The target is a TumE family protein from a bacterial toxin-antitoxin system.

Target sequence: MLILKLLSDADFIVSYEVHDYRQWDRGFYYNIRIVFIDSSMLIAREYIDEPQRDYSFHWQNSDNKLLKRWDNAPHYRELMTFPYHMHMESWVIESMVVSLEDVLTQIEGILKDKKS

Starting antibody Fv, with heavy (HC) and light (LC) chains each numbered sequentially: VH: DVQLQESGPSLVKPSQTLSLTCSVTGDSIEYNDWSWIRKFPGNRLEYMGYVLTSGHKHYNPSLKSRISITRDTSKNQYYLDLNSVTTEDTATYYCANWGLRYWGQGTLVTVSA VL: DIVLTQSPATLSVTPGNSVSLSCRASQSVSSYLHWYQQKSHESPRLLIKYASTRMSGIPSRFSGSGSGTDFTLSINSVETEDFGMYFCQQDYSSNITFGGGTKLEIK

Folding the sequences together gives this model.
């Protein structure tokens, strides 16, 4: 499982707990809780059943207060209600392709900047 | 620990809508995805469907025209509505997370005239 | 739909003996086959996921094997707390299905 290898190889991750994982022909599902070296936690969930994708990555501190969130933002709906911006939907869709690896790279950068 | 608890009527008349609530404690409903399952008399289990964090839903094709699964994040609850019930819908209804690891205790719903 | 056939329907065993429960799928589910235990008046409990991966907190006397269409749940040295219903479940397809169950009872 490629995701678990990514988590095991990262030196800024202390532990992770797999709540759910499933894989099938057209997709996969996971819900994983990841604890970082500063005791913050990422709640990572992603559902893919091609072409449908649904994800949220919720990063919070040890007091459960939100630090940052990445998700299928409802701004698709805001763009759809703004007709003269209809051609921008494909740009928004493409620019919103955020993977767990992208999120972990951002978190790693933030955590390592704190170590100065 | 995540805990789930079903609530709703124990008796529903044929042709009515069966409506159940799952109350989630120990976790925010926004951090998971949620399922409904039922067990018929005679111990047959049937997976009914799920709702995702975004509100996206998947339903068992045998129930697709009759089933609705919704959620309310402010109450930390999610719901089952099953329309046009018959006596064949008599079962114990369970809420669970998407991966079927955490289950409620179940609630028996009898459909009877 | 993928039909899961469990056999036997009832299995009587004296505590201390070992048993094997069978689950057969109507078509290959690869390793996407899971085992649950349900005791009287309790909810189902996930024992084994992906044919052979024991869940945390499940005693080592429980083990699973198989792939494709034929799967086995084994209980070595059955204890009195193990009596109840056992179900297999597949999620190879988006239309998740369960087996009909095996009742494990005291002989």

All structures and binding outcomes here are computer predictions, not measurements.

## Mutant 1

HC Ser54 hydrogen-bonds to target Asp54. What happens with isoleucine in its place?

Result: The mutant scores below the starting design, which remains the baseline. No reliable pose emerges, though losing the hydroxyl that bonds to target Asp54 may be costly in this setting.

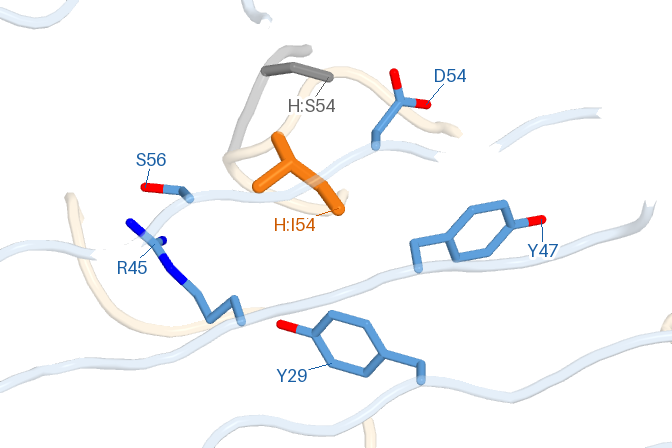
Isoleucine (orange) in place of HC Ser54 (gray), with target Tyr29, Arg45 and Asp54 (blue). These views use one predicted model apiece and draw its polar contacts as dashes; only those that persist from model to model count as bonds in the text.

## Mutant 2

HC Asp27 forms a salt bridge with target Arg33, HC Tyr102 grazes target His19, and LC Ser93 makes no lasting contact. What do tyrosine, threonine and aspartate do in their respective places?

Result: The calculation disfavors the trio, and the baseline stands. The lost salt bridge could contribute, but the pose is too uncertain to tell.

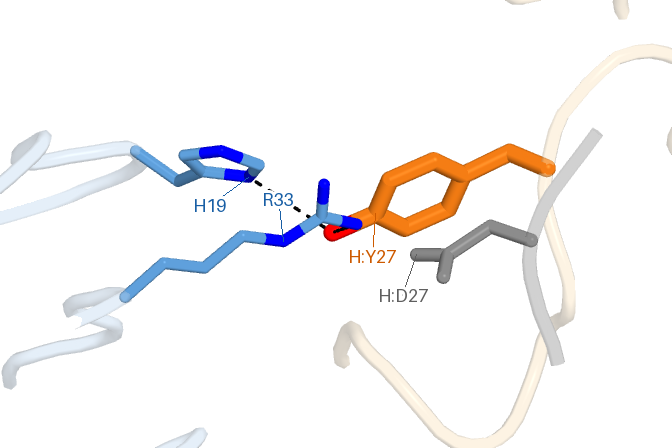
Tyrosine in place of HC Asp27, with target His19 and Arg33.

## Mutant 3

HC Trp98 rests against target Arg22, Trp24 and Tyr29. How does phenylalanine fare in its place?

Result: This swap is favored and becomes the baseline. Phenylalanine keeps those contacts and adds target Tyr47, while LC Ser93 gains a backbone hydrogen bond to target Arg22. The smaller ring probably fits more easily among these bulky side chains.

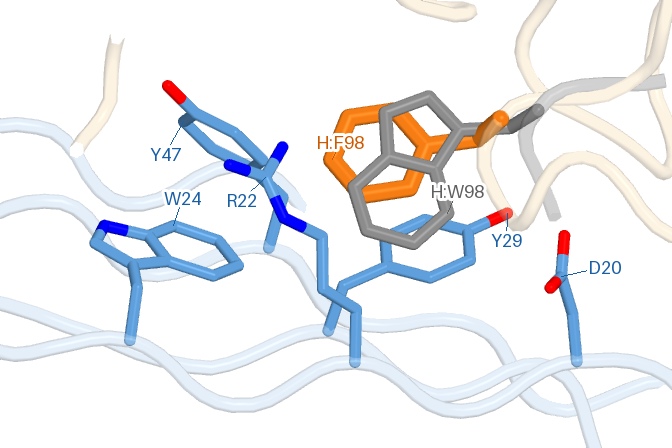
Phenylalanine in place of HC Trp98, with target Arg22, Trp24, Tyr29 and Tyr47.

## Mutant 4

HC Asp33 hydrogen-bonds to target Tyr29 and pairs with target Arg45. HC Tyr50 packs against and hydrogen-bonds to target Tyr47, and LC Ser94 skims target Arg22 and Arg26. What follows from phenylalanine in place of HC Asp33, glutamine in place of HC Tyr50 and glutamate in place of LC Ser94?

Result: The mutant scores far below the baseline and is dropped. It has no dependable pose; disrupted polar bonds are a plausible cause, but no single swap can be blamed.

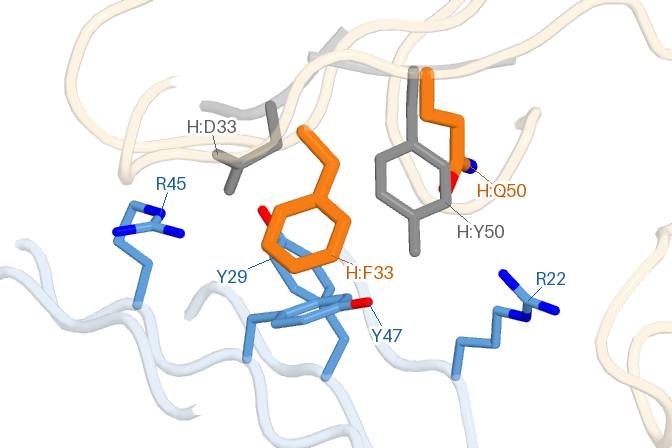
Phenylalanine and glutamine in place of HC Asp33 and Tyr50, overlaid on the earlier pose with target Tyr29, Arg45 and Tyr47.

## Mutant 5

HC Tyr31 lies against target Ile43 and His58, bonding to His58 and, by its backbone, target Asn31. HC Ser54 bonds to target Asp54, and HC Phe98 contacts target Arg22, Trp24, Tyr29 and Tyr47. What about aspartate, isoleucine and tryptophan in their respective places?

Result: The combination is strongly disfavored, so the baseline holds. The model cannot place it confidently. It undoes a favored swap, and a carboxylate likely suits target Ile43 poorly.

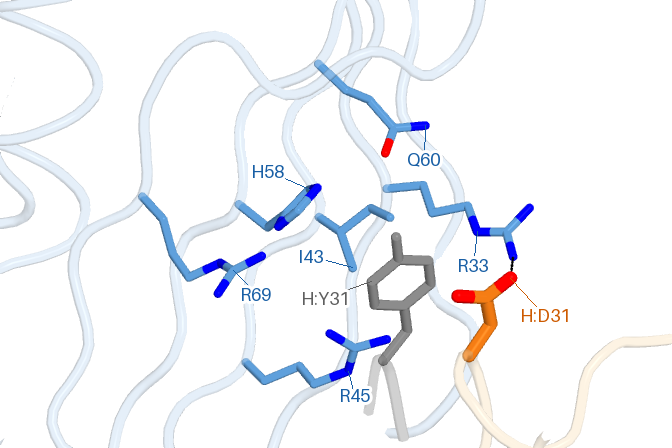
Aspartate in place of HC Tyr31, with target Ile43, His58 and Gln60.

## Mutant 6

HC Thr53 and Ser54 touch and hydrogen-bond to target Arg45 and Asp54 respectively, while LC Ser94 brushes target Arg22 and Arg26. What comes of serine in place of HC Thr53, isoleucine in place of HC Ser54 and arginine in place of LC Ser94?

Result: The mutant scores above the baseline, and all three swaps carry forward. The pose shifts. HC Ser53 still bonds to target Arg45, and HC Ile54 packs against target Tyr29 and Arg45. LC Arg94 reaches across the target, touching Trp24, hydrogen-bonding to Tyr47 and forming a salt bridge with Asp49.

Target Arg33 trades its bridge to HC Asp27 for hydrogen bonds with HC Asn32 and the HC Tyr31 backbone. Since the isoleucine was disfavored alone in the starting design, its effect may depend on context, or the other swaps may outweigh it.

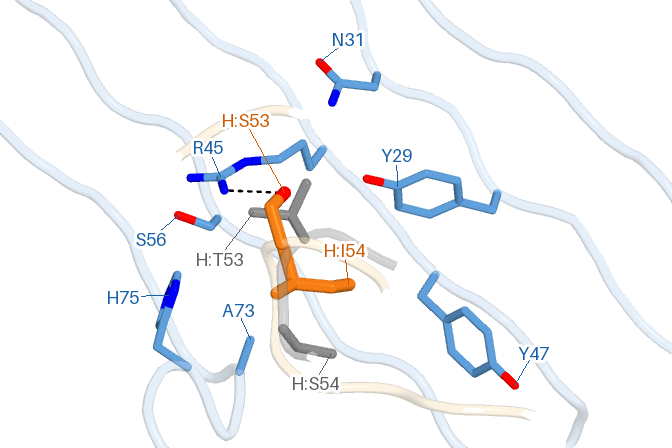
Serine and isoleucine in place of HC Thr53 and Ser54, with target Tyr29, Arg45 and Tyr47.

## Mutant 7

HC Leu52 contacts target Tyr29 and Tyr47; HC Phe98, target Asp20, Arg22 and Tyr29; and LC Arg94, target Trp24, Tyr47 and Asp49. How do isoleucine, arginine and threonine fare in their respective places?

Result: They score below the baseline and are not kept. HC Ile52 retains both tyrosine contacts. HC Arg98 pairs with target Asp20 but sits near the positive target Arg22, and LC Thr94 offers only a backbone bond to that arginine. Repulsion and the lost bridge to target Asp49 may outweigh the gains.

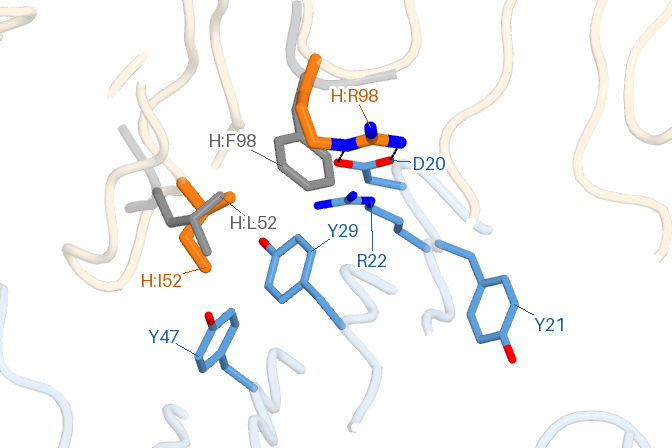
Isoleucine and arginine in place of HC Leu52 and Phe98, with target Asp20, Arg22, Tyr29 and Tyr47.

## Mutant 8

HC His56 leans on target Tyr47 and hydrogen-bonds to target Asp54; LC Tyr50 grazes target Tyr21. What is the effect of isoleucine in place of HC His56 and tryptophan in place of LC Tyr50?

Result: The calculation favors the pair, making it the baseline. HC Ile56 packs against target Tyr47 and Asp54, while LC Trp50 still only grazes target Tyr21. Nonpolar packing may serve better than the histidine's bond, although neither swap is tested alone.

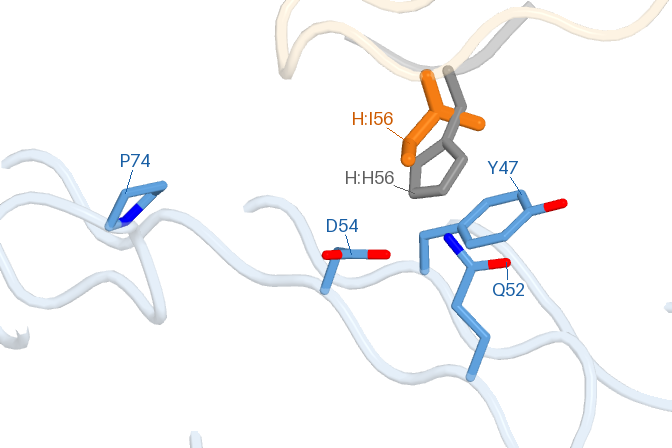
Isoleucine in place of HC His56, with target Tyr47, Gln52 and Asp54.

## Mutant 9

HC Asp27 now just brushes target His19, and LC Ile96 rests on target Arg22. What happens with leucine in place of HC Asp27 and glutamate in place of LC Ile96?

Result: The mutant is about level with the baseline, which stays. HC Leu27 has no persistent contact, and LC Glu96 adds a salt bridge to target Arg22. The cost of stripping water from the charges may cancel that gain.

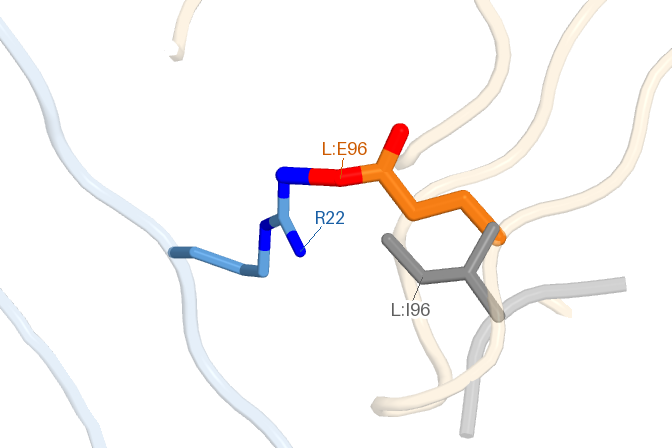
Glutamate in place of LC Ile96, with target Arg22.

## Mutant 10

HC Tyr50 now lightly touches target Arg22 and Tyr47. LC Tyr92 packs against target Asp25, their backbones hydrogen-bonded. What about valine in place of HC Tyr50 and methionine in place of LC Tyr92?

Result: Heavily disfavored, the pair is discarded. LC Met92 preserves the old contacts, but HC Val50 makes no stable contact, and LC Arg94 loses its bond to target Tyr47. The HC tyrosine may support its neighbors more than its light contacts suggest.

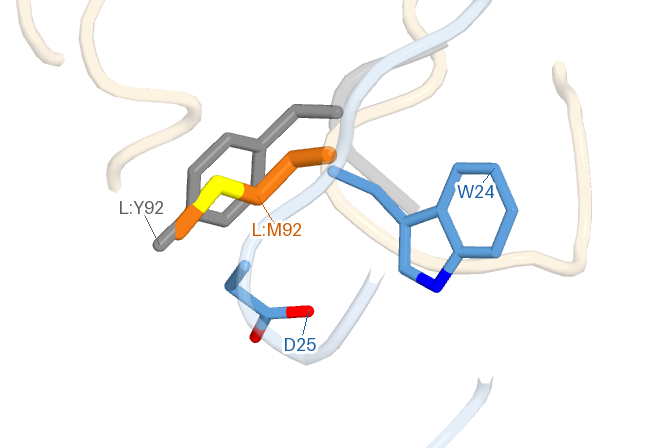
Methionine in place of LC Tyr92, with target Trp24 and Asp25.

## Mutant 11

How does asparagine fare in place of HC Asp27, which skims target His19?

Result: The calculation sees little difference, and aspartate stays. Asparagine finds no steady partner, suggesting that this position matters little in the current pose.

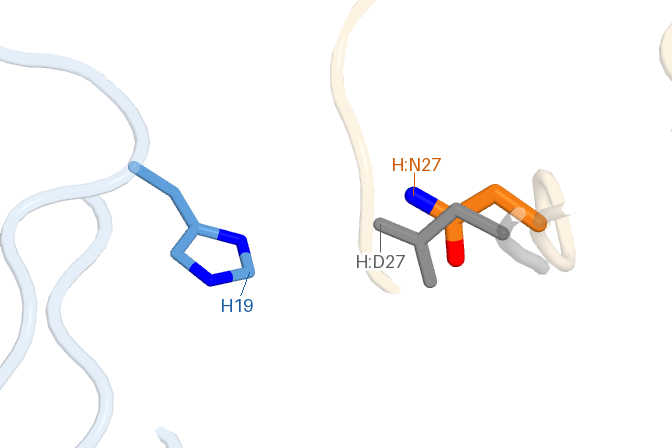
Asparagine in place of HC Asp27, with target His19.

## Mutant 12

HC Leu52 sits against target Tyr29 and Tyr47, and HC Ile54 against target Tyr29, Arg45 and Asp54. What follows from phenylalanine in place of HC Leu52 and aspartate in place of HC Ile54?

Result: This mutant falls far below the baseline and is set aside. HC Phe52 keeps both tyrosine contacts, but HC Asp54 leaves target Tyr29 and Arg45 and lies near target Asp54. Repulsion between the carboxylates is a likely cause.

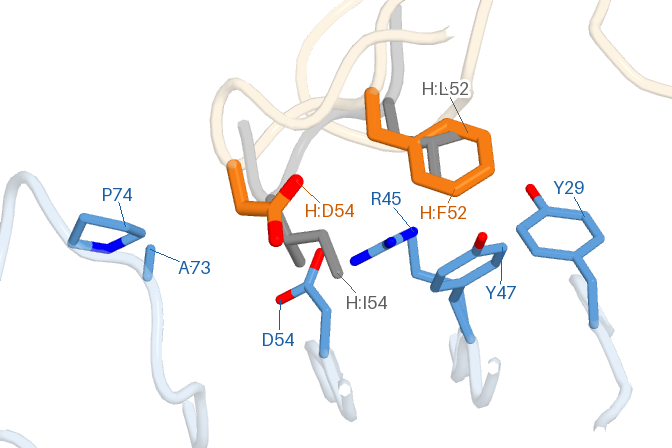
Phenylalanine and aspartate in place of HC Leu52 and Ile54, with target Tyr29, Tyr47 and Asp54 and the earlier binder overlaid on the new pose.

## Mutant 13

HC Tyr31 packs against target Ile43, Arg45 and His58, hydrogen-bonding to the last; LC Ile96 touches target Arg22. What comes of phenylalanine in place of HC Tyr31 and proline in place of LC Ile96?

Result: The pair scores above the baseline and replaces it. HC Phe31 keeps the packing and the backbone bonds to target Asn31 and Arg33, and LC Pro96 still touches target Arg22. The hydroxyl seems dispensable, but the contacts do not explain the gain.

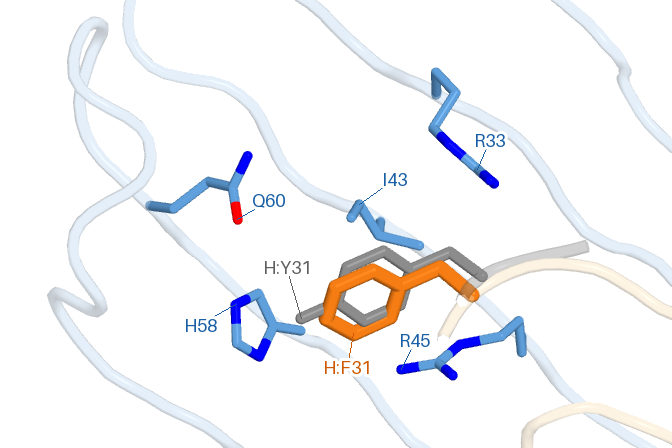
Phenylalanine in place of HC Tyr31, with target Ile43, Arg45 and His58.

## Mutant 14

HC Leu52 spans target Tyr29 and Tyr47, while LC Arg94 engages target Arg22, Trp24, Tyr47 and Asp49. What do asparagine and lysine do in their respective places?

Result: The calculation strongly disfavors them, leaving the baseline unchanged. LC Lys94 keeps the polar bonds but loses target Trp24, and HC Asn52 loses target Tyr47. Packing against these rings appears to matter, beyond charge pairing alone.

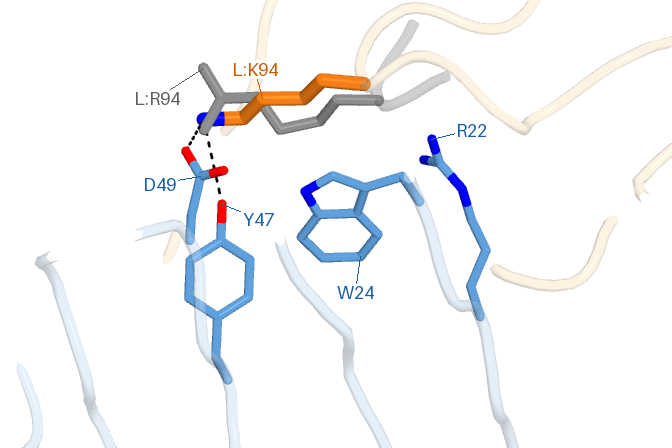
Lysine in place of LC Arg94, with target Trp24, Tyr47 and Asp49.

## Mutant 15

HC Phe98 nestles against target Asp20, Arg22 and Tyr29. What happens with tyrosine in its place?

Result: The two roughly tie, and phenylalanine stays. Tyrosine keeps the packing and adds a hydrogen bond to target Arg22, which perhaps only replaces one to water.

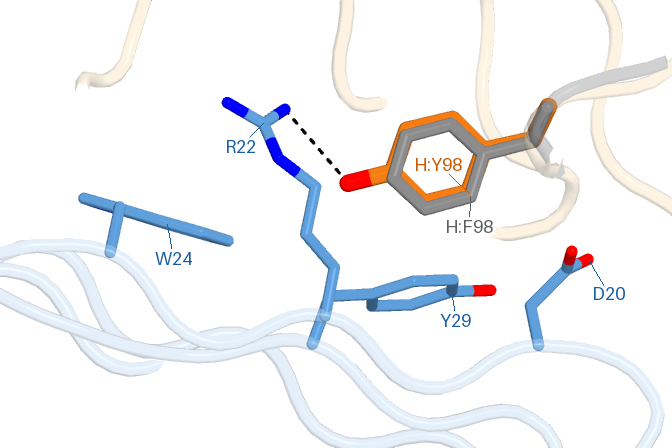
Tyrosine in place of HC Phe98, with target Asp20, Arg22 and Tyr29.

## Mutant 16

HC Phe31 covers target Ile43, Arg45 and His58, and HC Asn32 hydrogen-bonds to target His19 and Arg33. How do threonine in place of HC Phe31 and aspartate in place of HC Asn32 fare?

Result: They score far below the baseline and are dropped. HC Thr31 retains only target Ile43 and a backbone bond to target Arg33, while HC Asp32 loses the asparagine's hydrogen bonds. Either loss could account for the fall.

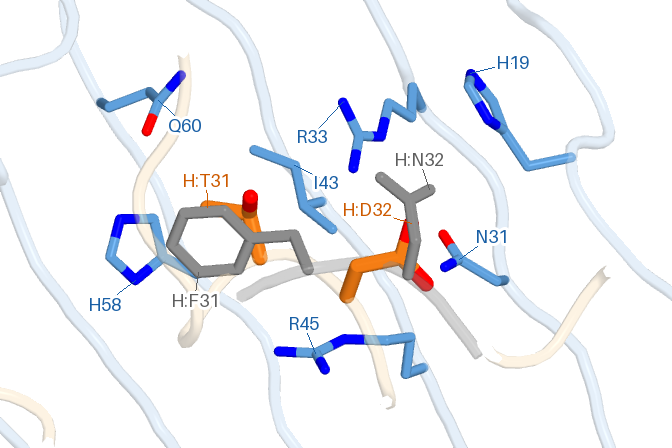
Threonine and aspartate in place of HC Phe31 and Asn32, with target His19, Arg33, Ile43 and His58.

## What the predictions favor

Mutant 13 is the best overall, scoring far above the start with a confidently modelled interface: VH: DVQLQESGPSLVKPSQTLSLTCSVTGDSIEFNDWSWIRKFPGNRLEYMGYVLSIGIKHYNPSLKSRISITRDTSKNQYYLDLNSVTTEDTATYYCANFGLRYWGQGTLVTVSA VL: DIVLTQSPATLSVTPGNSVSLSCRASQSVSSYLHWYQQKSHESPRLLIKWASTRMSGIPSRFSGSGSGTDFTLSINSVETEDFGMYFCQQDYSRNPTFGGGTKLEIK

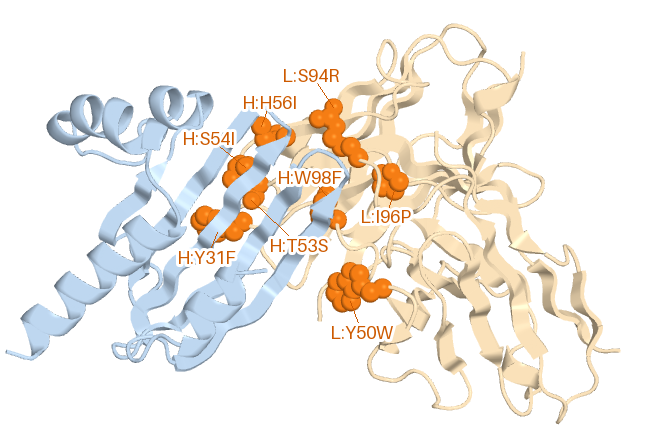
The final complex, with the target pale blue, the binder pale orange and side chains changed from the start as orange spheres.

It carries HC Phe31, Ser53, Ile54, Ile56 and Phe98, plus LC Trp50, Arg94 and Pro96. Only HC Phe98 shows its benefit as a lone swap.

The predictions favor nonpolar packing across the target's strands. That means an aromatic ring at HC 31 over target Ile43 and His58, aliphatic side chains at HC 52, 54 and 56 around target Tyr29 and Tyr47, and phenylalanine or tyrosine at HC 98 beside target Arg22.

Polar partners complete the modelled interface: HC Asn32 with target His19 and Arg33, HC Asp33 with target Tyr29 and Asn31, HC Ser53 with target Arg45, and LC Asp91 with target Arg22. Arginine at LC 94 both pairs with target Asp49 and reaches target Trp24.

Judging from combined swaps, the predictions argue against small polar residues at HC 31 or 52, negative charge at HC 32 or 54, positive charge at HC 98, and replacing HC Asp33, HC Tyr50 or LC Arg94. HC 27 is tolerant in the final pose, and an extra salt bridge or hydrogen bond to target Arg22 need not improve predicted binding.